# Nanobody interface swaps against cytidine deaminase

This site on cytidine deaminase poses a mixed chemical problem. A helix carrying both acidic and basic side chains lies beside a short strand and several loops, with small nonpolar patches among them. A binder has to cover those patches without leaving buried charges or backbone groups unpaired.

Target sequence: MAETEPAETASDEELLELARAARTGAYAPYSSFRVGAALGTADGRVFTGANVENASMPAGVCAERVAVPQAIMAGATELMVIAVAGDGDGPCLPCGICRQVLYEFSPALRVLATGVSGATAEFVLEHDLLPNAFGPADLR

Starting nanobody: QVQLQESGGGLVQAGGSLRLSCVASGRSISRDFVVWFRQAPGKERKFVAAIVGGPTDEAESVKGRFTISRDNAKNTVHLQMNSLKPEDTAVYYCHSLDLTSGRKYWGKGTQVTVSS

Folding the sequences together gives this model.
Amino acid sequence: MAETEPAETASDEELLELARAARTGAYAPYSSFRVGAALGTADGRVFTGANVENASMPAGVCAERVAVPQAIMAGATELMVIAVAGDGDGPCLPCGICRQVLYEFSPALRVLATGVSGATAEFVLEHDLLPNAFGPADLR
Amino acid sequence: QVQLQESGGGLVQAGGSLRLSCVASGRSISRDFVVWFRQAPGKERKFVAAIVGGPTDEAESVKGRFTISRDNAKNTVHLQMNSLKPEDTAVYYCHSLDLTSGRKYWGKGTQVTVSS
Repeated sequence: MAETEPAETASDEELLELARAARTGAYAPYSSFRVGAALGTADGRVFTGANVENASMPAGVCAERVAVPQAIMAGATELMVIAVAGDGDGPCLPCGICRQVLYEFSPALRVLATGVSGATAEFVLEHDLLPNAFGPADLR
Repeated sequence: QVQLQESGGGLVQAGGSLRLSCVASGRSISRDFVVWFRQAPGKERKFVAAIVGGPTDEAESVKGRFTISRDNAKNTVHLQMNSLKPEDTAVYYCHSLDLTSGRKYWGKGTQVTVSS
């Protein structure tokens, strides 16, 4: 018998697999490289995304940039962990634009990167992926 | 109140088969991101299989042996487990993610024990 658990944060394993499965929602006809993301928030909710390419490449949207706005619009603004999964064998890291988007809301965000082989790497955004970043405090 | 109820677990010899079911009540899970996880004693919960609409994904350790499927008429997700091995012994949990709200739901689990 299942119970609702609204306050329990998503586990790393849950997020990794949701990110992998989210790749099925990708639109990637140009690269044939799918990326999925699963973003866990402090209130225990999870928001997913997948990359949506565009013939005009600057108009494309990364998996992370699909997931983050959903969380923000839902009022789940305290981002705790994001898992990112690509079609490659090794860990799929966020691109530079996505690192900046994530940094806006959660400099201390844990980032779990994985791929089809199951190898997983963990990073802390402000320490490992975007050190000395420009952020909201710089615009005061 | 949303509830997920797993069934179909039990004791089986290696090489045997079991079919797990996860039945939802209180809301439709037809559009949910549904995942089976398992937890062996003293270990973390591990991914087994997922279904998102039609497409599925399975953990490498169970590919070719386990199949996840959905019966929307019965608000149910199944896990067909074939060629079972002792290392498949675990409590199996149904997890459903509401893609609109971001809310997640867990079942209480069903025990699967595979004897050698």

Every structure here is computed, and each effect on binding is a judgment drawn from a modelled interface, not a measurement. Residues are numbered sequentially along each chain, without an antibody numbering scheme. Swaps are always in the binder, and each mutant is built on and compared with the reference, the best design up to that point.

## G102H

Binder G102, in CDR3, makes a backbone-to-backbone hydrogen bond with V46 on the target strand. With histidine there, the predicted result is a gain over the starting design. H102 keeps that bond, adds another to the V46 backbone and packs against target R45 and F47. A polar ring probably suits a strand offering both hydrogen bonding and surface to cover. This mutant becomes the reference.

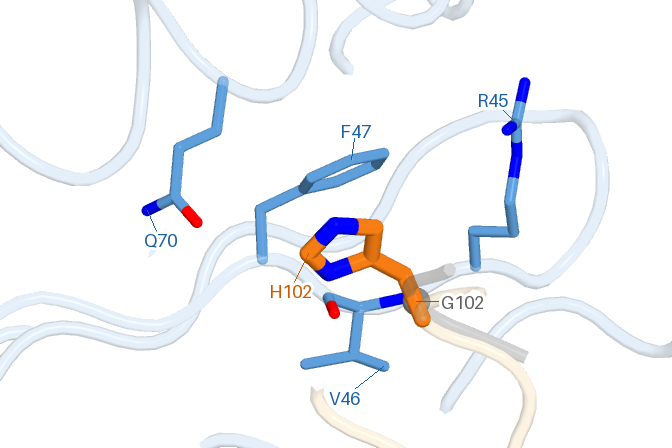
G102H beside target R45, V46 and F47, with the old side chain gray, the new one orange and target residues blue. Each close-up shows one of several predicted models, with close polar atoms joined by dashes; the text follows the consensus of the predictions, so the two can differ.

## P55W and S101L

In CDR2, P55 rests on target T24, while S101 in CDR3 only grazes target R45. The pair's computed effect on binding is detrimental. W55 spreads over target R20, A21 and T24, and L101 remains marginal. The contacts do not explain the loss, and neither swap can be singled out.

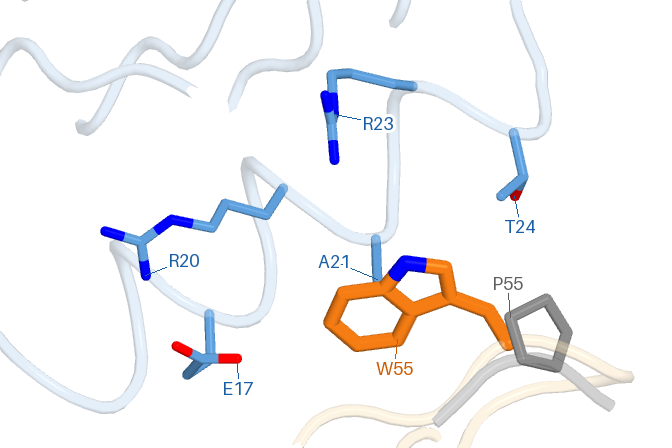
P55W near target R20, A21 and T24, with the old binder laid onto the new pose.

## D57E and K104R

D57 in CDR2 has little contact beyond a brush with target R20. K104 in CDR3 packs on target A10 and E14, forming a salt bridge with the latter. Together the swaps seem to help binding in the model.

E57 reaches target R20 and pairs with R23, though it sits near the like-charged E17. R104 keeps the lysine's contacts, packs on target V46 and hydrogen-bonds to the backbones of E8 and G44. Arginine's branched head can plausibly serve more partners than a single amine. The credit cannot be divided here, and both swaps enter the reference.

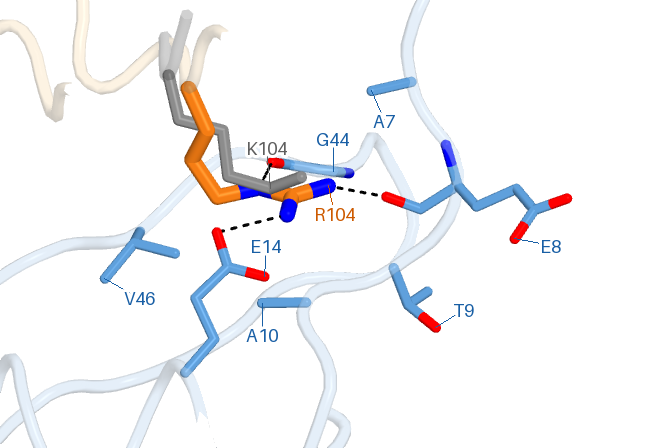
K104R among target E8, A10, E14, G44 and V46.

## H102G

H102 covers target R45 and F47 and hydrogen-bonds to V46. After a return to glycine, the binder is expected to lose affinity relative to the reference. Only the backbone pairing with V46 survives at this position, the pose shifts, and binder R104 stops packing on target E14. This suggests that histidine helps seat the whole loop.

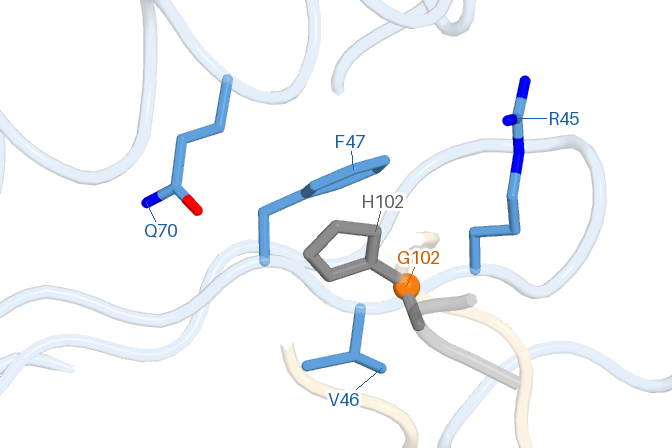
H102G beside target R45, V46 and F47.

## V52F and R104S

V52 in CDR2 packs on target A21, and R104 bridges target E8, E14 and G44. With both swaps in place, predicted binding falls. F52 only skims target T24 and G25. S104 gives up the salt bridge and hydrogen bonds, and binder H95 also loses hold of target E14. Serine is probably too short, although phenylalanine may share the blame.

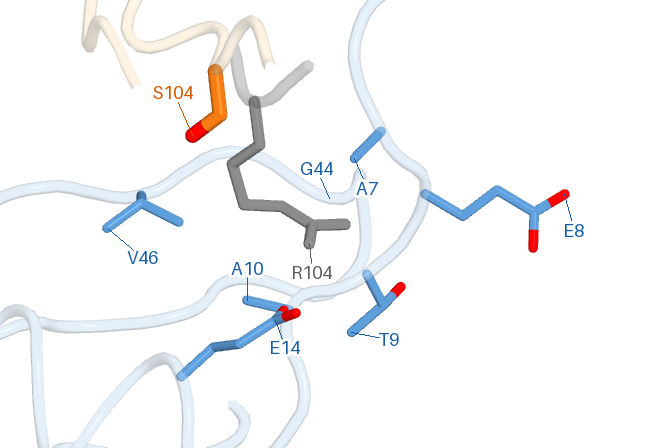
R104S near target E8, E14, G44 and V46.

## S101D and R104K

S101 lies at the fringe of target R45, whereas R104 engages target E14 and the nearby backbone. This mutant comes out behind the reference in predicted binding. D101 forms no salt bridge with R45. K104 retains target A10 and E14 but drops the bonds to E8 and G44, hinting that positive charge alone does not replace arginine.

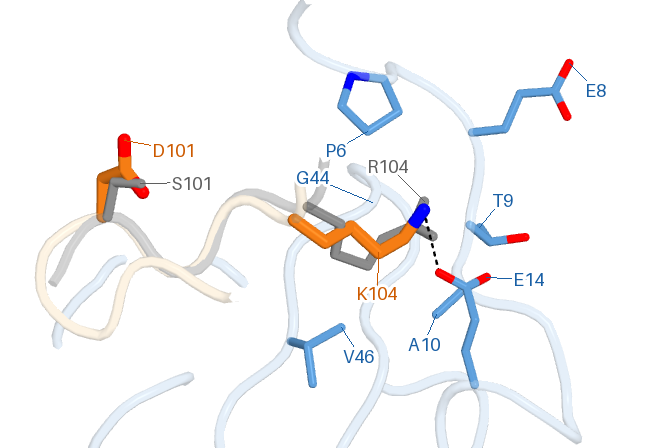
R104K and S101D, with target E8, A10, E14 and G44.

## E57I and R103K

E57 forms a salt bridge with target R23. In CDR3, R103 packs on target R45 despite their like charges and hydrogen-bonds to the D43 backbone. The modelled effect of these swaps is unfavorable. I57 trades the salt bridge for packing on target A21, R23 and T24, while K103 leaves D43 and R45 and barely reaches E5. Either lost polar contact could be responsible.

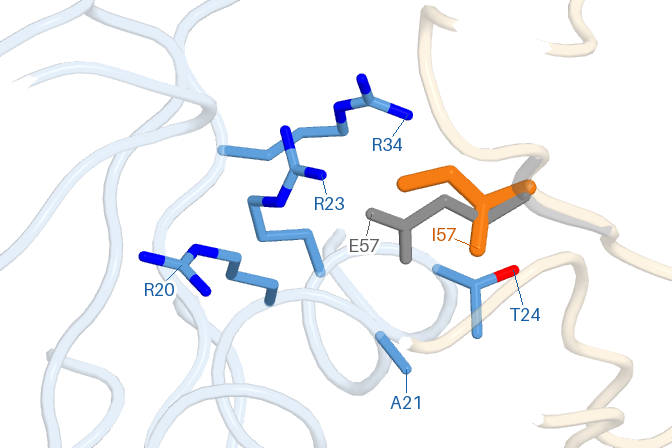
E57I near target A21, R23 and T24, with the old binder laid onto the new pose.

## L97F and L99M

In CDR3, L97 packs on target L18 and V46, and L99 lightly brushes T48. By prediction, these swaps seem not to matter for binding. F97 keeps the leucine's partners and adds target T48, while M99 has no steady contact. The patch apparently accepts a larger hydrophobe, and the reference is unchanged.

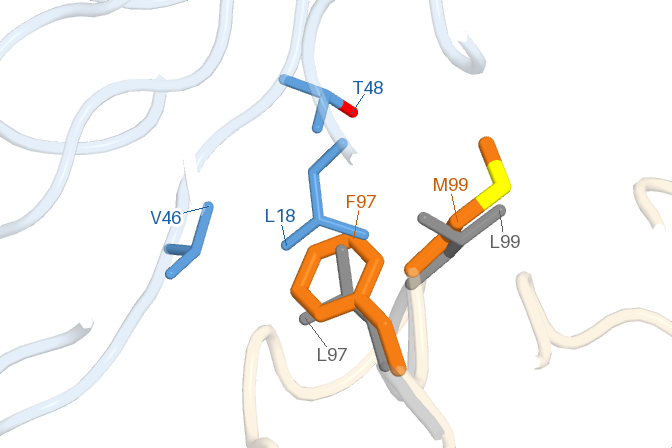
L97F and L99M, with target L18, V46 and T48.

## F33L and H102W

F33 in CDR1 covers target L18, A21, A22 and T48, while H102 lies along the target strand. After these swaps, the binder is expected to show a large loss in affinity. L33 makes only glancing contacts, and the pose shifts. W102 keeps the backbone pairing and extends to target Q70, but lacks histidine's additional bond to V46. An underfilled patch at 33 and excess bulk at 102 are both plausible causes.

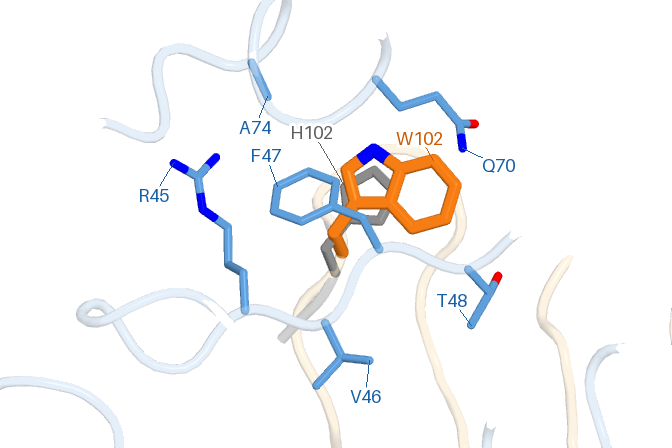
H102W beside target R45, V46, F47 and Q70.

## P55A and R103Q

P55 contacts target T24, and R103 holds target D43 and R45. With alanine and glutamine in place, computed binding drops. A55 still touches T24. Q103 packs on target P6 and R45 without bonding to D43. That bond may be worth more than relief from charge repulsion, though losing proline's rigidity could also matter.

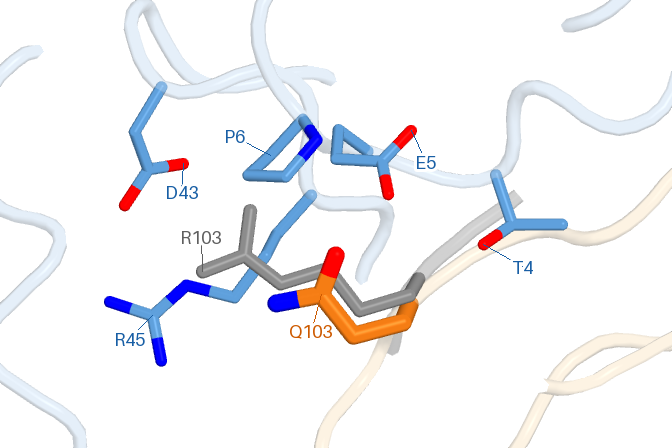
R103Q near target P6, D43 and R45.

## L97K

L97 sits against the nonpolar target residues L18 and V46. For the lysine mutant, the predicted result is a large loss relative to the reference. K97 hydrogen-bonds to the V46 backbone and packs on V46 and T48, but leaves L18, and binder H102 loses its additional bond to V46. The likely cost is a charge placed in a greasy patch with no acidic partner.

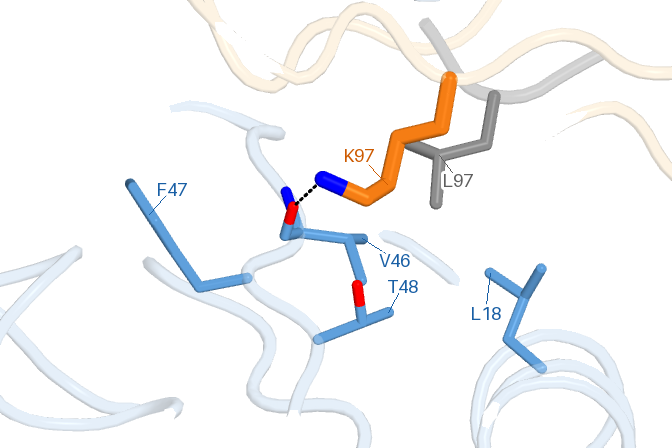
L97K among target L18, V46 and T48.

## P55R

P55 packs on target T24, near the end of the helix. The computed effect of arginine here is neutral. R55 packs on T24 and G25 and hydrogen-bonds to the backbones of target G25 and A26. The pose shifts, pairing binder K46 with target E17 but taking binder F33 off target L18. Gains and losses may cancel, and the reference stays.

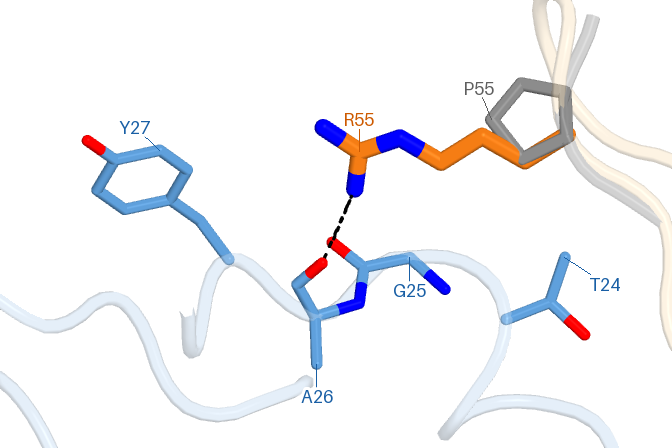
P55R near target T24, G25 and A26, with the old binder laid onto the new pose.

## P55Y and R104K

P55 touches target T24, and R104 bonds to target E8, E14 and G44. These swaps seem to hurt binding in the model. Y55 adds packing on target A21. K104 keeps the E8 bond but loses G44 and the E14 salt bridge. Both mutants that restore lysine fall behind, which points toward arginine, although each carries another swap.

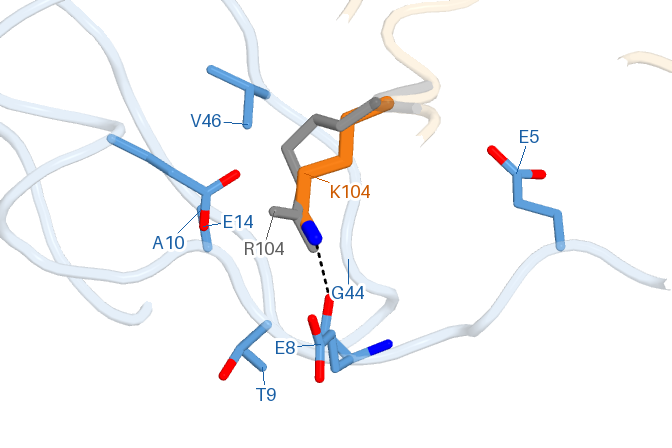
R104K among target E8, A10, E14 and G44.

## S101Q and R103G

S101 hardly meets target R45, while R103 packs on it and bonds to target D43. After these swaps, affinity is expected to be lower than the reference's. Q101 and G103 both merely graze R45, and binder F33 and P55 lose contact with target L18 and T24, respectively. Removing the arginine side chain is the likelier cause.

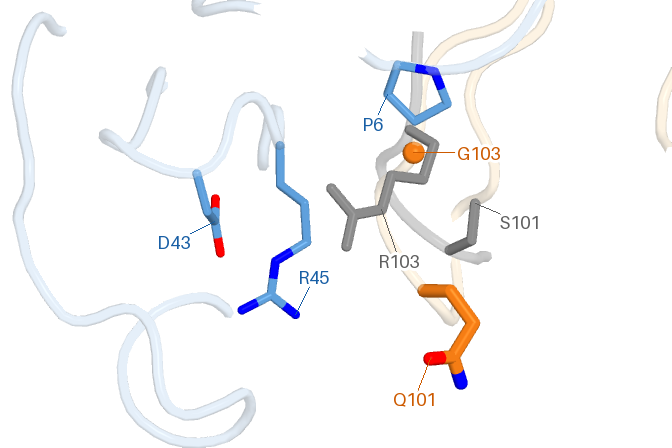
R103G and S101Q, with target D43 and R45.

## F33K and R103N

F33 spans the nonpolar patch around target A21, and R103 lies against target D43 and R45. With lysine and asparagine in place, predicted binding falls sharply. K33 only brushes target A22, and N103 scarcely reaches R45. Other mutants altered at 103 lose less, suggesting that losing the aromatic ring adds much of the damage.

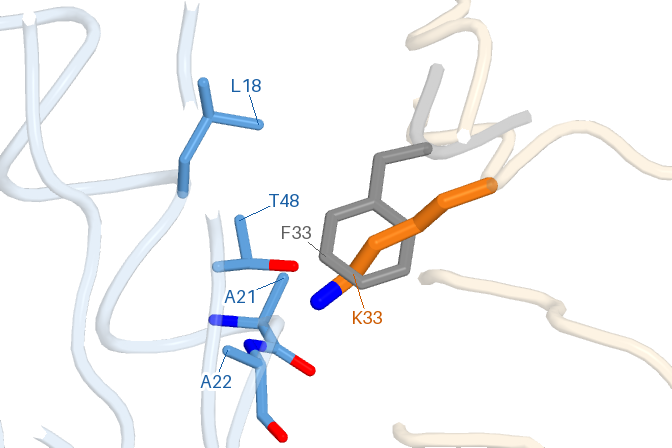
F33K near target L18, A21, A22 and T48.

## P55R and E57D

P55 rests on target T24, while E57 pairs with target R23 and lies near E17. The predicted result for this mutant is a gain over the reference. R55 again bonds to the backbones of target G25 and A26. D57 leaves E17 and R23, packs on T24 and forms a salt bridge with target R34. Since P55R alone is neutral, the shorter acid appears to suit the arrangement that R55 adopts. Both swaps are kept.

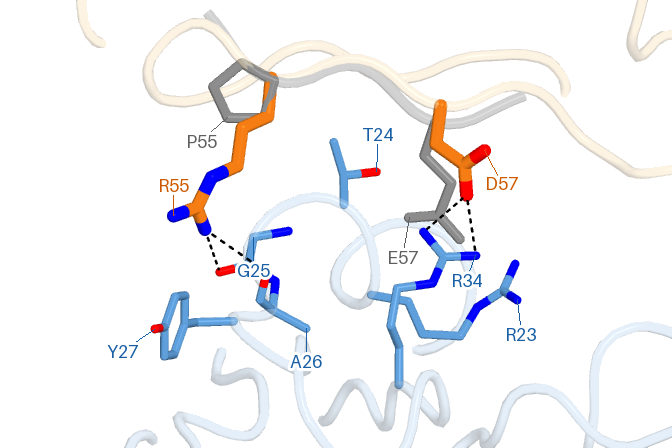
E57D and P55R near target T24, G25, A26 and R34, with the old binder laid onto the new pose.

## The resulting design

This last mutant is the best overall, with a confidently modelled interface and far better predicted binding than the start. It carries P55R, G102H and K104R, with position 57 back at its original aspartate.

Final nanobody: QVQLQESGGGLVQAGGSLRLSCVASGRSISRDFVVWFRQAPGKERKFVAAIVGGRTDEAESVKGRFTISRDNAKNTVHLQMNSLKPEDTAVYYCHSLDLTSHRRYWGKGTQVTVSS

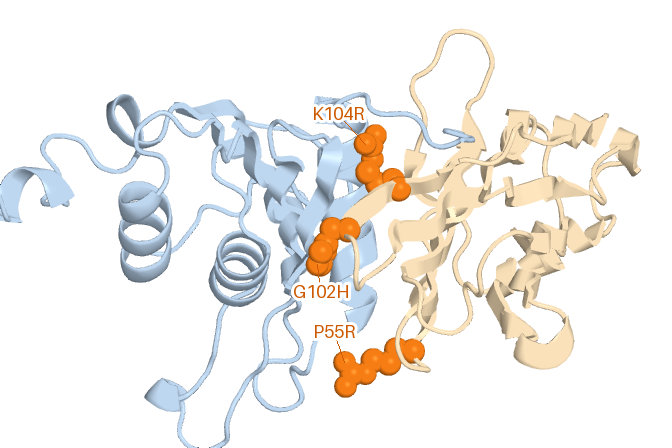
The whole final complex, with the target pale blue, the binder pale orange and side chains that differ from the start as orange spheres.

## What this target wants

The predictions favor a CDR3 fastened along the target strand. Histidine at binder position 102 has the most direct support, bonding to target V46 and covering R45 and F47. Arginine appears preferred at 103, reaching the target's D43 backbone, and at 104, joining target E14 to the E8 and G44 backbones, though both are tested only in paired swaps.

They also favor nonpolar cover between helix and strand: phenylalanine at binder 33, and leucine or phenylalanine at 97. In CDR2, they favor R55 together with D57, facing the target's G25 and A26 backbones and R34. Binder positions 99 and 101 offer little contact.

The models argue against lysine on the nonpolar patch, glycine at 102 and shorter side chains at 33, 103 or 104. Added bulk is no dependable remedy, since mutants with a large aromatic at 52, 55 or 102 all fare worse, albeit each alongside another swap.